Target, a carboxypeptidase regulatory-like domain-containing protein from Planctomycetaceae: MNRRSFNLVSLFNLFIFTLAGCTGATEPKLPELIPAMGTVSVDDKPAAGVTVRFVPKTGTPGNGSSAVTDEKGSFVLNYINGAAGIPPGAYDVTFSKFEMPDGSAVSQDIQPESVGAKQVIPNQYTNVPSGKEANVSAESDFFEFKL

Starting antibody Fv, heavy and light variable domains: VH: QVQLQQSDAELVKPGASVKISCKASGYKTTNSKSHWAKQKPEQGLEWIGYIELNKGETKYNEKFKGKATLTADKSSSTAYMQLNSLTSEDSAVYFCKRGWISHWGQGTTLTVSS VL: DIQMTQSPASLSVSVGETVTITCRASENIDILLAWYQQKQGKSPQLLVYAVILRRDGVPSRFSGSGSGTQYSLKINSLQSEDFGSYYCQHIDSDPITFGGGTRLEIK

Predicted structure:
């Protein structure tokens, strides 16, 4: 387990949304992005390969972000345009990990059920409301999630 | 947008105590940790500990247990560090910071002079 | 406790040179590493977090790398404003610790 960090090519999920109104309104300027990191554990053990999604609550700008945890259960979030950080505000946080029967990972481009994969994260944490939240700010930028 | 304002420099005698403050202004920060670090002249940074402002929960570097006491007033978003039984080894700049990478305070210079 | 060993302690270089600063952690810290720049008389400022991610506004001549226990900060085509001190930091466990620092001086 000696190599990681920038090897996490799945640190980004880019969803480009075109904001189009009837009048062609310009997209509002986002506030300064906050570097946000954290950890995930399940039953007090680091949980690797978990997809962590930050879903904006009402009043939080932007479309959220997601990342996949590394071998120490660590994750870092980037904004959807690839910029480091996410908008400050409140987020619901969900967790998902699908495994093949032999314990191997499932490609992110494949519907897990089509290849016999199963969700290994307790269902209460996989969708909003999950009971897990993050308030992102310059003073609150690191989140420990214990599932 | 968040500014951390630390109390002014202190010149004190050995054996005294001092209380350094760190106040956040700007948007609300009541659920953050206030970390503290020591930097002696031309030396590196040394972590002292943190206090979580909302619950008052503390964690200390073992080296500073008994030397530093961390407290907070969440209504004013202010953290405090009291340093006891001062010696010349306590002469340093002391910084507060909030969160992992939040703004650092401007530093408070403490000079302990016999 | 996790110890951070940073090298070199000081370096005298000219504008336009490329500099590499290294940190070794006493145990695996994954992505839980940050780099700070400190100008004399000023507070530390974040440059890079999660090993490789530059804070918004940090020039691309700064790059972080590494994994496991070995990490580096590289400064390409060094500019006059880059002189100062540099520190690595981990937050994998309590206590958080810093590297001993690297003083970067103009030759």
């Amino acid at each position: 387990m000696n190599r990681r960090s920038f090897n996490l090519v799945s640190l980004f999920n880019l969803f480009i949304f075109t904001l189009a109104g009837c009048t062609g309104a310009t997209e509002p300027k986002l506030p300064e992005l906050i570097p946000a990191m954290g950890t995930v554990s399940v039953d007090d053990k680091p949980a690797a390969g978990v997809t962590v999604r930050f879903v904006p609550k009402t009043g939080t700008p932007g479309n959220g972000s997601s990342a996949v945890t590394d071998e120490k259960g660590s994750f870092v979030l980037n904004y959807i345009n690839g910029a480091a950080g996410i908008p400050p505000g409140a987020y619901d946080v969900t967790f998902s990990k699908f495994e093949m029967p032999d314990g191997s990972a499932v490609s992110q481009d494949i519907q897990p059920e089509s290849v016999g994969a199963k969700q290994v994260i307790p269902n209460q944490y996989t969708n909003v409301p999950s009971g897990k939240e993050a308030n992102v700010s310059a003073e609150s930028d690191f989140f420990e999630f214990k599932l | 947008q968040v500014q951390l304002q630390q109390s002014d420099a202190e010149l004190v005698k050995p054996g005294a105590s001092v209380k350094i403050s760190c106040k956040a202004s700007g948007y609300k920060t009541t659920n953050s940790k206030s970390h503290w670090a020591k930097q002696k002249p031309e030396q590196g940074l040394e972590w002292i500990g943190y206090i979580e402002l909302n619950k008052g929960e503390t964690k200390y570097n073992e080296k500073f247990k008994g030397k530093a006491t961390l407290t907070a007033d969440k209504s004013s978003s202010t953290a405090y560090m009291q340093l006891n039984s001062l010696t010349s080894e306590d002469s340093a700049v002391y910084f507060c910071k909030r969160g992992w990478i939040s703004h650092w305070g401007q530093g408070t210079t403490l000079t302990v002079s016999s | 406790d996790i110890q951070m060993t940073q090298s070199p302690a000081s370096l005298s270089v000219s504008v336009g040179e490329t500099v590499t600063i290294t940190c070794r952690a006493s145990e695996n810290i994954d992505i839980l590493l940050a780099w700070y720049q400190q100008k004399q008389g000023k507070s530390p400022q974040l440059l890079v977090y999660a090993v490789i991610l530059r804070r918004d506004g940090v020039p691309s001549r700064f790059s972080g790398s590494g994994s496991g226990t070995q990490y580096s900060l590289k400064i390409n085509s060094l500019q006059s404003e880059d002189f100062g001190s540099y520190y690595c930091q981990h937050i994998d466990s309590d206590p958080i610790t810093f590297g001993g620092g690297t003083r970067l001086e103009i030759k």

The site has a largely hydrophobic center, formed by target P35, M37, V76 and F142. The target's D70 to S74 stretch borders it on one side and its acidic S137 to D141 loop on the other. Light-chain CDR-L1 faces the first border, heavy-chain CDR-H1 and CDR-H3 face the second, and both chains share the center. Numbering is sequential along each chain and follows no antibody scheme.

None of these binders has been made or tested, and all structures and binding effects are predictions. Each variant is compared with the parent sequence, the best design up to that point.

Our model estimates that light-chain A50T diminishes binding. In the parent sequence, this CDR-L2 alanine rests against target M37 and V76, whereas the variant has no reliable pose. Threonine adds a branch and a hydroxyl group, which may fit poorly against two nonpolar side chains. The alanine stays.

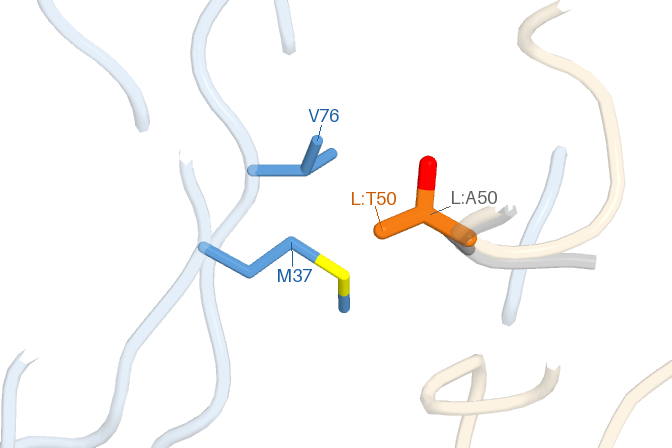
Light-chain A50T is laid onto the parent pose beside target M37 and V76, with the old side chain gray, the new one orange and target residues blue. In every panel, a dashed line is a polar contact in that particular model; the text goes by what most predictions agree on, which may be fewer bonds.

For the variant carrying light-chain D30H, predicted association with the target is disfavored relative to the parent sequence. The aspartate touches target K72 and D70, so replacing it removes a close pairing of like charges with D70. Yet the model cannot place the variant with confidence. The larger ring may be hard to accommodate, or attraction to the lysine may be missed. The change is dropped.

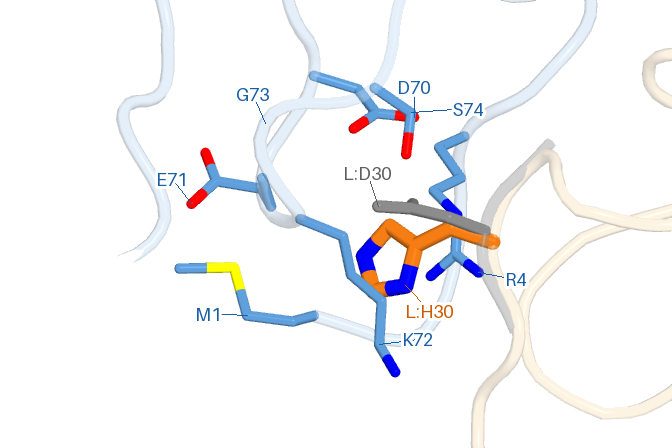
Light-chain D30H is laid onto the parent pose near target D70, K72 and S74.

The expectation is that light-chain N28D + S93P strengthens binding. Light-chain 28 trades a backbone hydrogen bond with target K72 for a salt bridge, while light-chain D92 loses its own bridge to that lysine. The proline only grazes target E144, though it may stiffen CDR-L3. New hydrogen bonds also join heavy-chain S102 to target D141 and light-chain D30 to target S74. Neither change can be credited alone, and both enter the parent sequence.

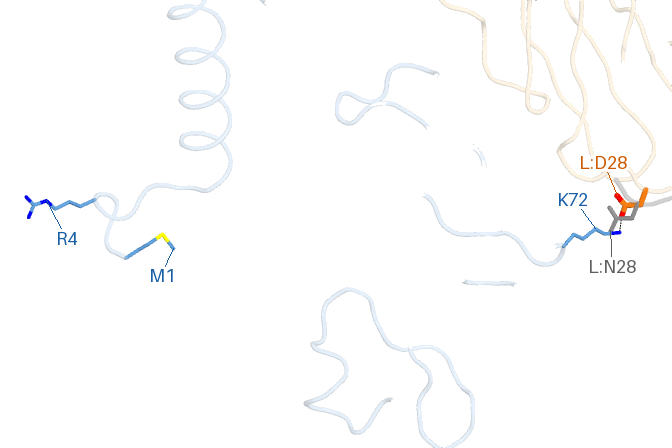
Light-chain N28D is shown with target K72, M1 and R4.

When light-chain Y49V + A50I is introduced, predicted binding declines sharply, and no dependable pose remains. In the parent, the framework tyrosine spreads across target P35, M37, V76 and A84 and hydrogen-bonds to the backbone of target G85. Valine has neither that reach nor a hydroxyl, and isoleucine may crowd the space that alanine fills. Both explanations are plausible, and the pair is discarded.

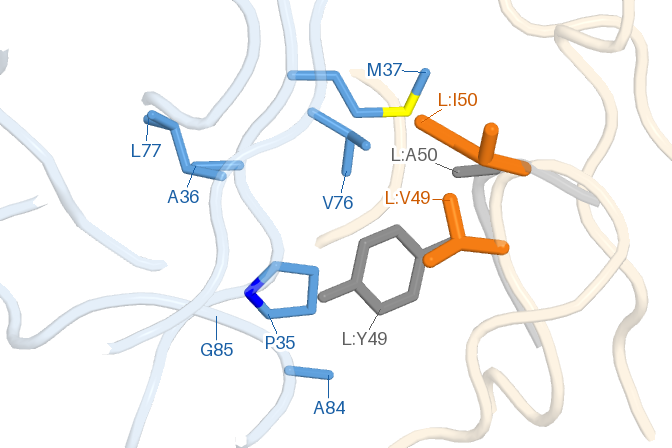
Light-chain Y49V + A50I is laid onto the parent pose near target P35, M37, V76, A84 and G85.

Our model estimates that heavy-chain T29S + I101L leaves binding about the same. Leucine reproduces the isoleucine's packing on target P35, M37 and D141, along with its backbone hydrogen bond to D141, which suggests some tolerance in side-chain shape. Serine gives up only a faint contact with target E139. The parent sequence is retained.

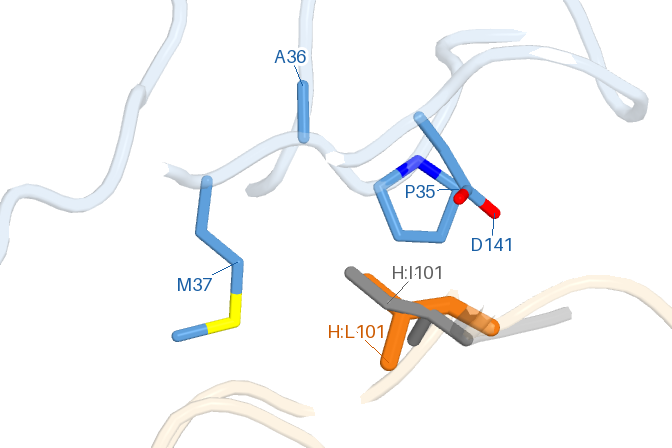
Heavy-chain I101L is shown with target P35, A36, M37 and D141.

With heavy-chain T29S alone, predicted association is on par with the parent sequence. Threonine and serine both just brush target E139, so the missing methyl group appears to contribute little. The change is not carried forward.

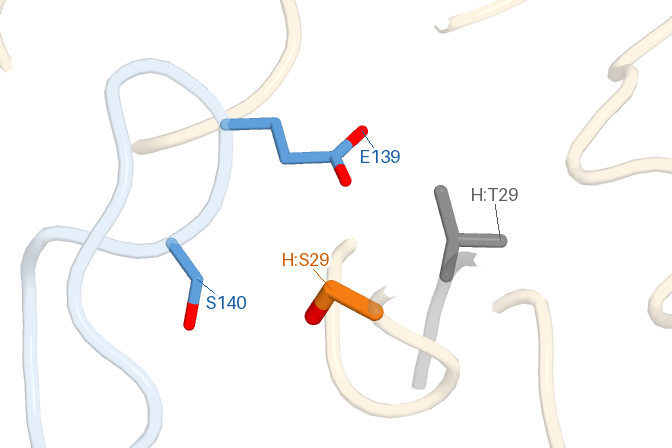
Heavy-chain T29S is shown beside target E139 and S140.

Heavy-chain T30S + S102G combined with light-chain Y49Q + I91M is expected to weaken binding greatly. Heavy-chain T30 has no persistent contact, but the other replaced residues do. Heavy-chain S102 hydrogen-bonds to target A138 and D141, light-chain Y49 covers the hydrophobic center, and light-chain I91 meets target M37 and F142. Losing the serine hydroxyl and the aromatic ring could each be costly, although the variant has no credible pose to examine. All four changes are rejected.

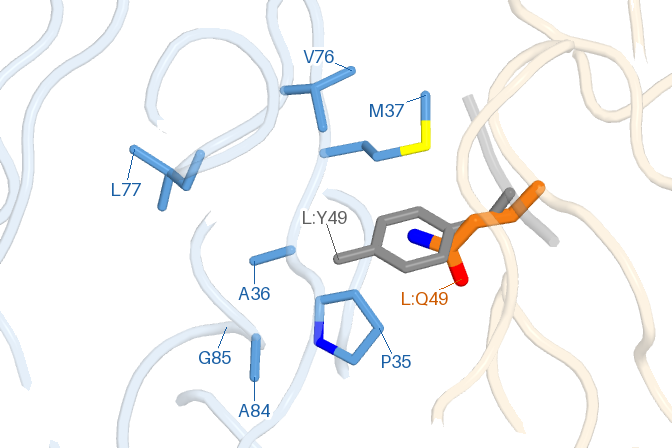
Light-chain Y49Q is shown with target residues including P35, M37, V76 and G85.

When heavy-chain T29I and light-chain I91Y are introduced together, modelled binding falls steeply and the pose becomes uncertain. Heavy-chain 29 makes only a glancing contact with target E139, whereas light-chain 91 sits against target M37 and F142. Crowding by tyrosine is therefore the likelier cause, though it is not isolated. Neither change is kept.

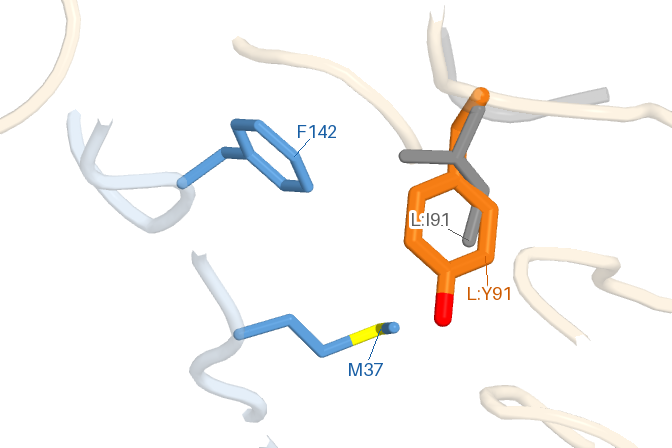
Light-chain I91Y is laid onto the parent pose beside target M37 and F142.

Our model estimates that heavy-chain T29F with light-chain I31Y greatly diminishes binding. The parent's light-chain I31 nestles against target M37, S74 and V76, where a long, rigid tyrosine may not fit. The phenylalanine could also contribute, since it puts a nonpolar ring near target E139. No trustworthy pose emerges, and the parent sequence stands.

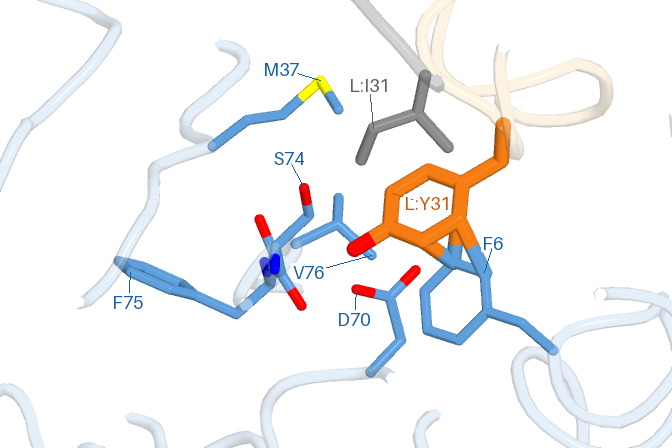
Light-chain I31Y is shown with target M37, D70, S74, F75 and V76.

For the variant carrying heavy-chain W100L, predicted association is strongly favored over the parent sequence. Tryptophan and leucine both lie against target F142 and form a backbone hydrogen bond to target D141, so the contacts do not explain the gain. Perhaps the smaller side chain lets CDR-H3 settle more easily. This variant becomes the parent sequence.

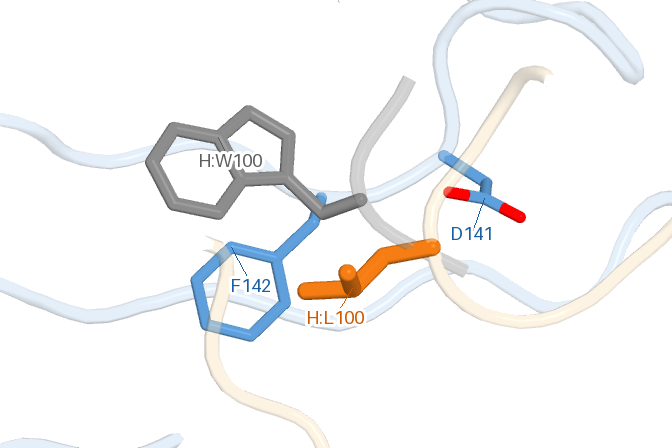
Heavy-chain W100L is shown with target D141 and F142.

The expectation is that heavy-chain I101F with light-chain D28N + D30G + I91L strengthens binding. Phenylalanine keeps the isoleucine's contacts and extends to target A36. The restored light-chain N28 gives up the salt bridge but still touches target K72 and hydrogen-bonds to target E71. Glycine sacrifices a hydrogen bond to target S74 while removing the negative charge beside target D70, and neighboring light-chain I31 gains a backbone hydrogen bond to D70. Light-chain L91 keeps target M37 but loses F142.

Elsewhere, heavy-chain T29 gains a backbone hydrogen bond to target E139, while heavy-chain S102 loses one to target D141 and light-chain Y49 releases target A84 and G85. Wider packing and reduced repulsion may outweigh the losses, but no single change can claim the gain. All four pass into the parent sequence.

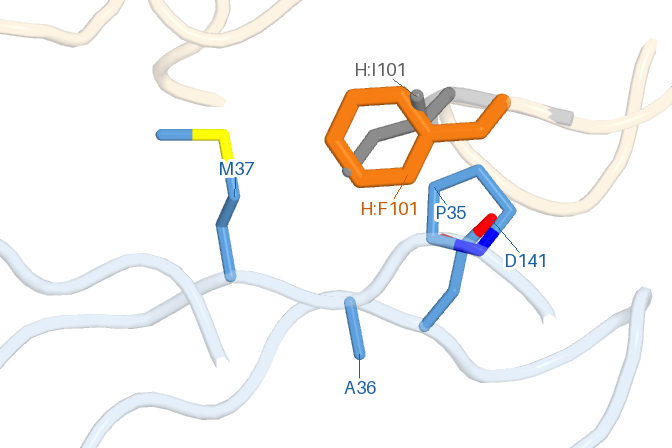
Heavy-chain I101F is shown with target P35, A36, M37 and D141.

When heavy-chain K28T and light-chain L53V are introduced, predicted binding holds steady. Threonine makes fuller contact with target E139 than the lysine does, while the shorter valine loses target V76 and only skims A84. These effects may cancel, or both may be minor. The parent sequence is unchanged.

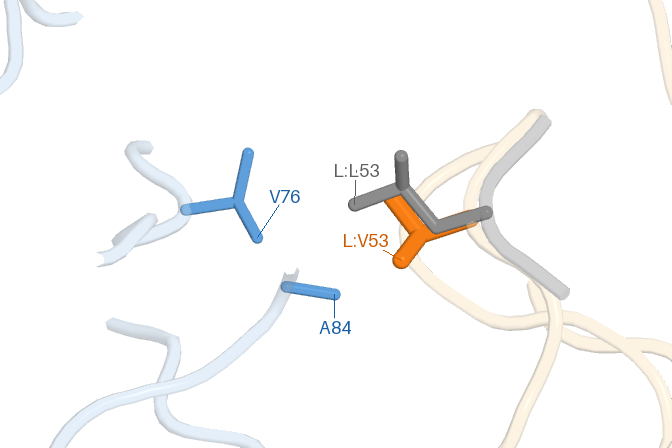
Light-chain L53V is shown with target V76 and A84.

Our model estimates that heavy-chain T29D + T30D + S32V + F101L has little effect on binding. Heavy-chain 29 loses its hydrogen bond to target E139, heavy-chain 30 stays clear of the target, and valine touches E139 as serine does. Leucine matches the phenylalanine's contacts, including target A36, so an aromatic ring seems unnecessary there. The set is not adopted.

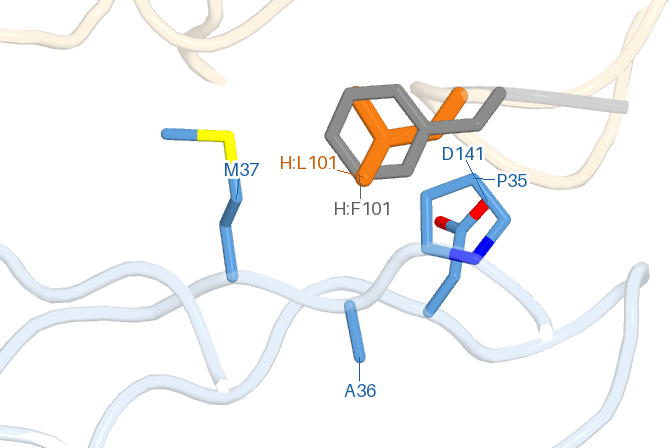
Heavy-chain F101L is shown with target P35, A36, M37 and D141.

For the variant carrying heavy-chain K28T + N54S, modelled association is comparable to that of the parent sequence. The lysine's marginal contact with target E139 disappears, and the CDR-H2 position has no lasting contact before or after. Both seem peripheral, and neither change is kept.

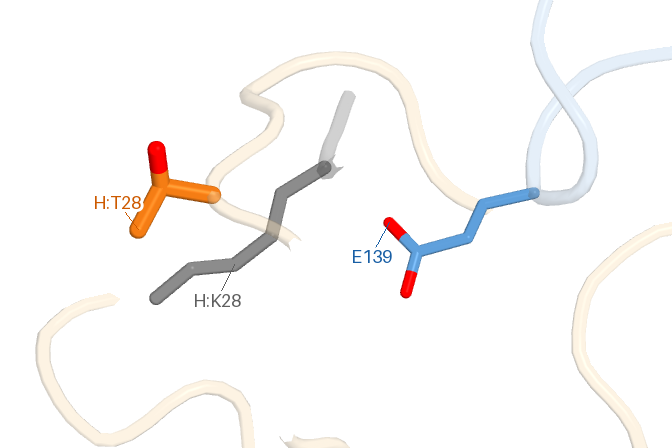
Heavy-chain K28T is shown near target E139.

Heavy-chain K28T + T29S + S32V with light-chain R55V is expected to weaken binding. Heavy-chain 28 and 29 withdraw from target E139, costing a backbone hydrogen bond, while heavy-chain 32 maintains contact. Light-chain 55 loses a slight touch on target P35. Each heavy-chain change has already appeared in a neutral variant, so suspicion falls on the arginine replacement or on the combination, but the contacts do not settle it. The parent sequence stays.

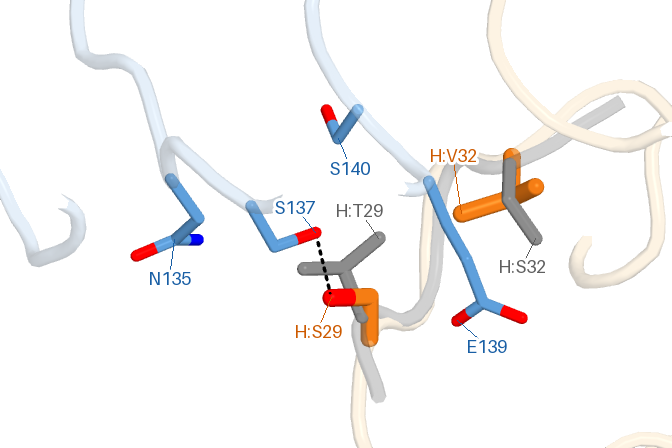
Heavy-chain T29S + S32V is shown with target N135, S137, E139 and S140.

When heavy-chain T29E and light-chain P93S are introduced, predicted binding remains level. Glutamate preserves the backbone hydrogen bond to target E139 despite their like charges. Serine loses the proline's packing on target F142, and light-chain I31 loses its hydrogen bond to target D70. Meanwhile, light-chain N28 and D92 regain a hydrogen bond and a salt bridge, respectively, with target K72, which may compensate. The changes are not taken up.

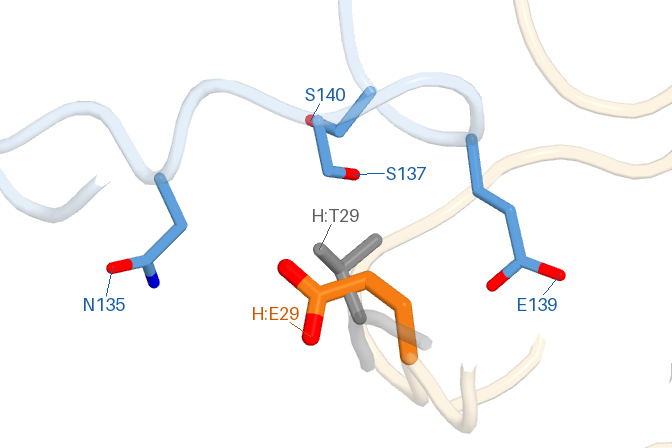
Heavy-chain T29E is shown with target N135, S137, E139 and S140.

Our model estimates that heavy-chain K28Y + G99Y with light-chain L32Y + R55Y severely diminishes binding. In the parent, heavy-chain G99 lies just against target A138, E139 and D141, and light-chain L32 fits against target S74 and F142. The other two positions make only slight contacts. Tyrosine could plausibly clash in place of either the glycine or the leucine, but without a reliable pose the cause remains open. The variant is discarded.

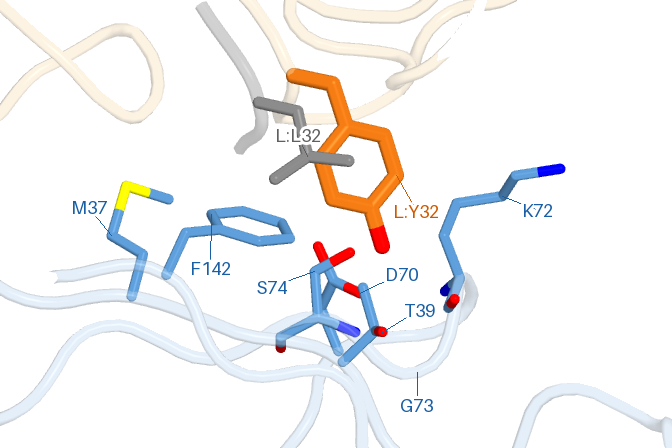
Light-chain L32Y is laid onto the parent pose near target M37, S74 and F142.

The best design overall carries heavy-chain W100L + I101F and light-chain D30G + I91L + S93P. Its interface is modelled with confidence, and it is predicted to bind far better than the starting antibody.

Final sequence: VH: QVQLQQSDAELVKPGASVKISCKASGYKTTNSKSHWAKQKPEQGLEWIGYIELNKGETKYNEKFKGKATLTADKSSSTAYMQLNSLTSEDSAVYFCKRGLFSHWGQGTTLTVSS VL: DIQMTQSPASLSVSVGETVTITCRASENIGILLAWYQQKQGKSPQLLVYAVILRRDGVPSRFSGSGSGTQYSLKINSLQSEDFGSYYCQHLDPDPITFGGGTRLEIK

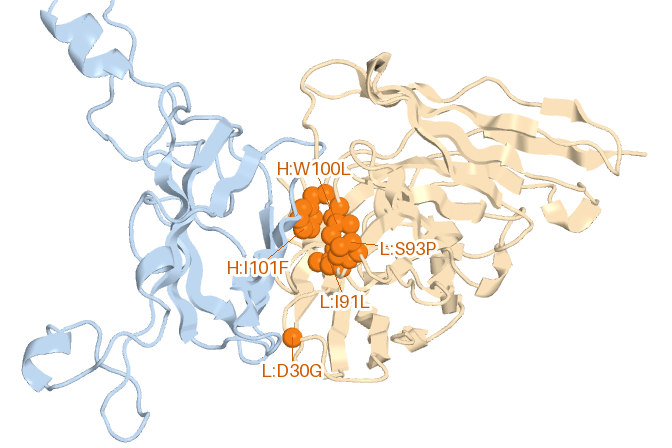
The final complex is shown with the target pale blue, the binder pale orange and side chains that differ from the start as orange spheres.

The predictions favor nonpolar side chains of well-matched size over the target's hydrophobic center. At heavy-chain 100, beside target F142, leucine is strongly preferred to tryptophan, the only gain traced to a single change. Heavy-chain 101 accepts isoleucine, leucine or phenylalanine against target P35 and M37. On the light chain, the favored arrangement keeps broad Y49 beside small A50, with aliphatic residues at 31, 32 and 91.

At the borders, the favored design anchors heavy-chain 100 and 101 to target D141 through backbone hydrogen bonds, pairs heavy-chain R98 with target E139, and keeps heavy-chain S102 against target A138. Near target D70 and K72, it has glycine at light-chain 30, where histidine fares poorly, and a polar residue at light-chain 28. Heavy-chain 28 to 30 tolerate several polar replacements without apparent benefit.

The predictions discourage enlarging light-chain A50 or removing the ring of light-chain Y49. They also warn against tyrosine at light-chain 31, 32 or 91 and heavy-chain 99, although those warnings, like the one for light-chain Y49, rest on variants with several changes at once.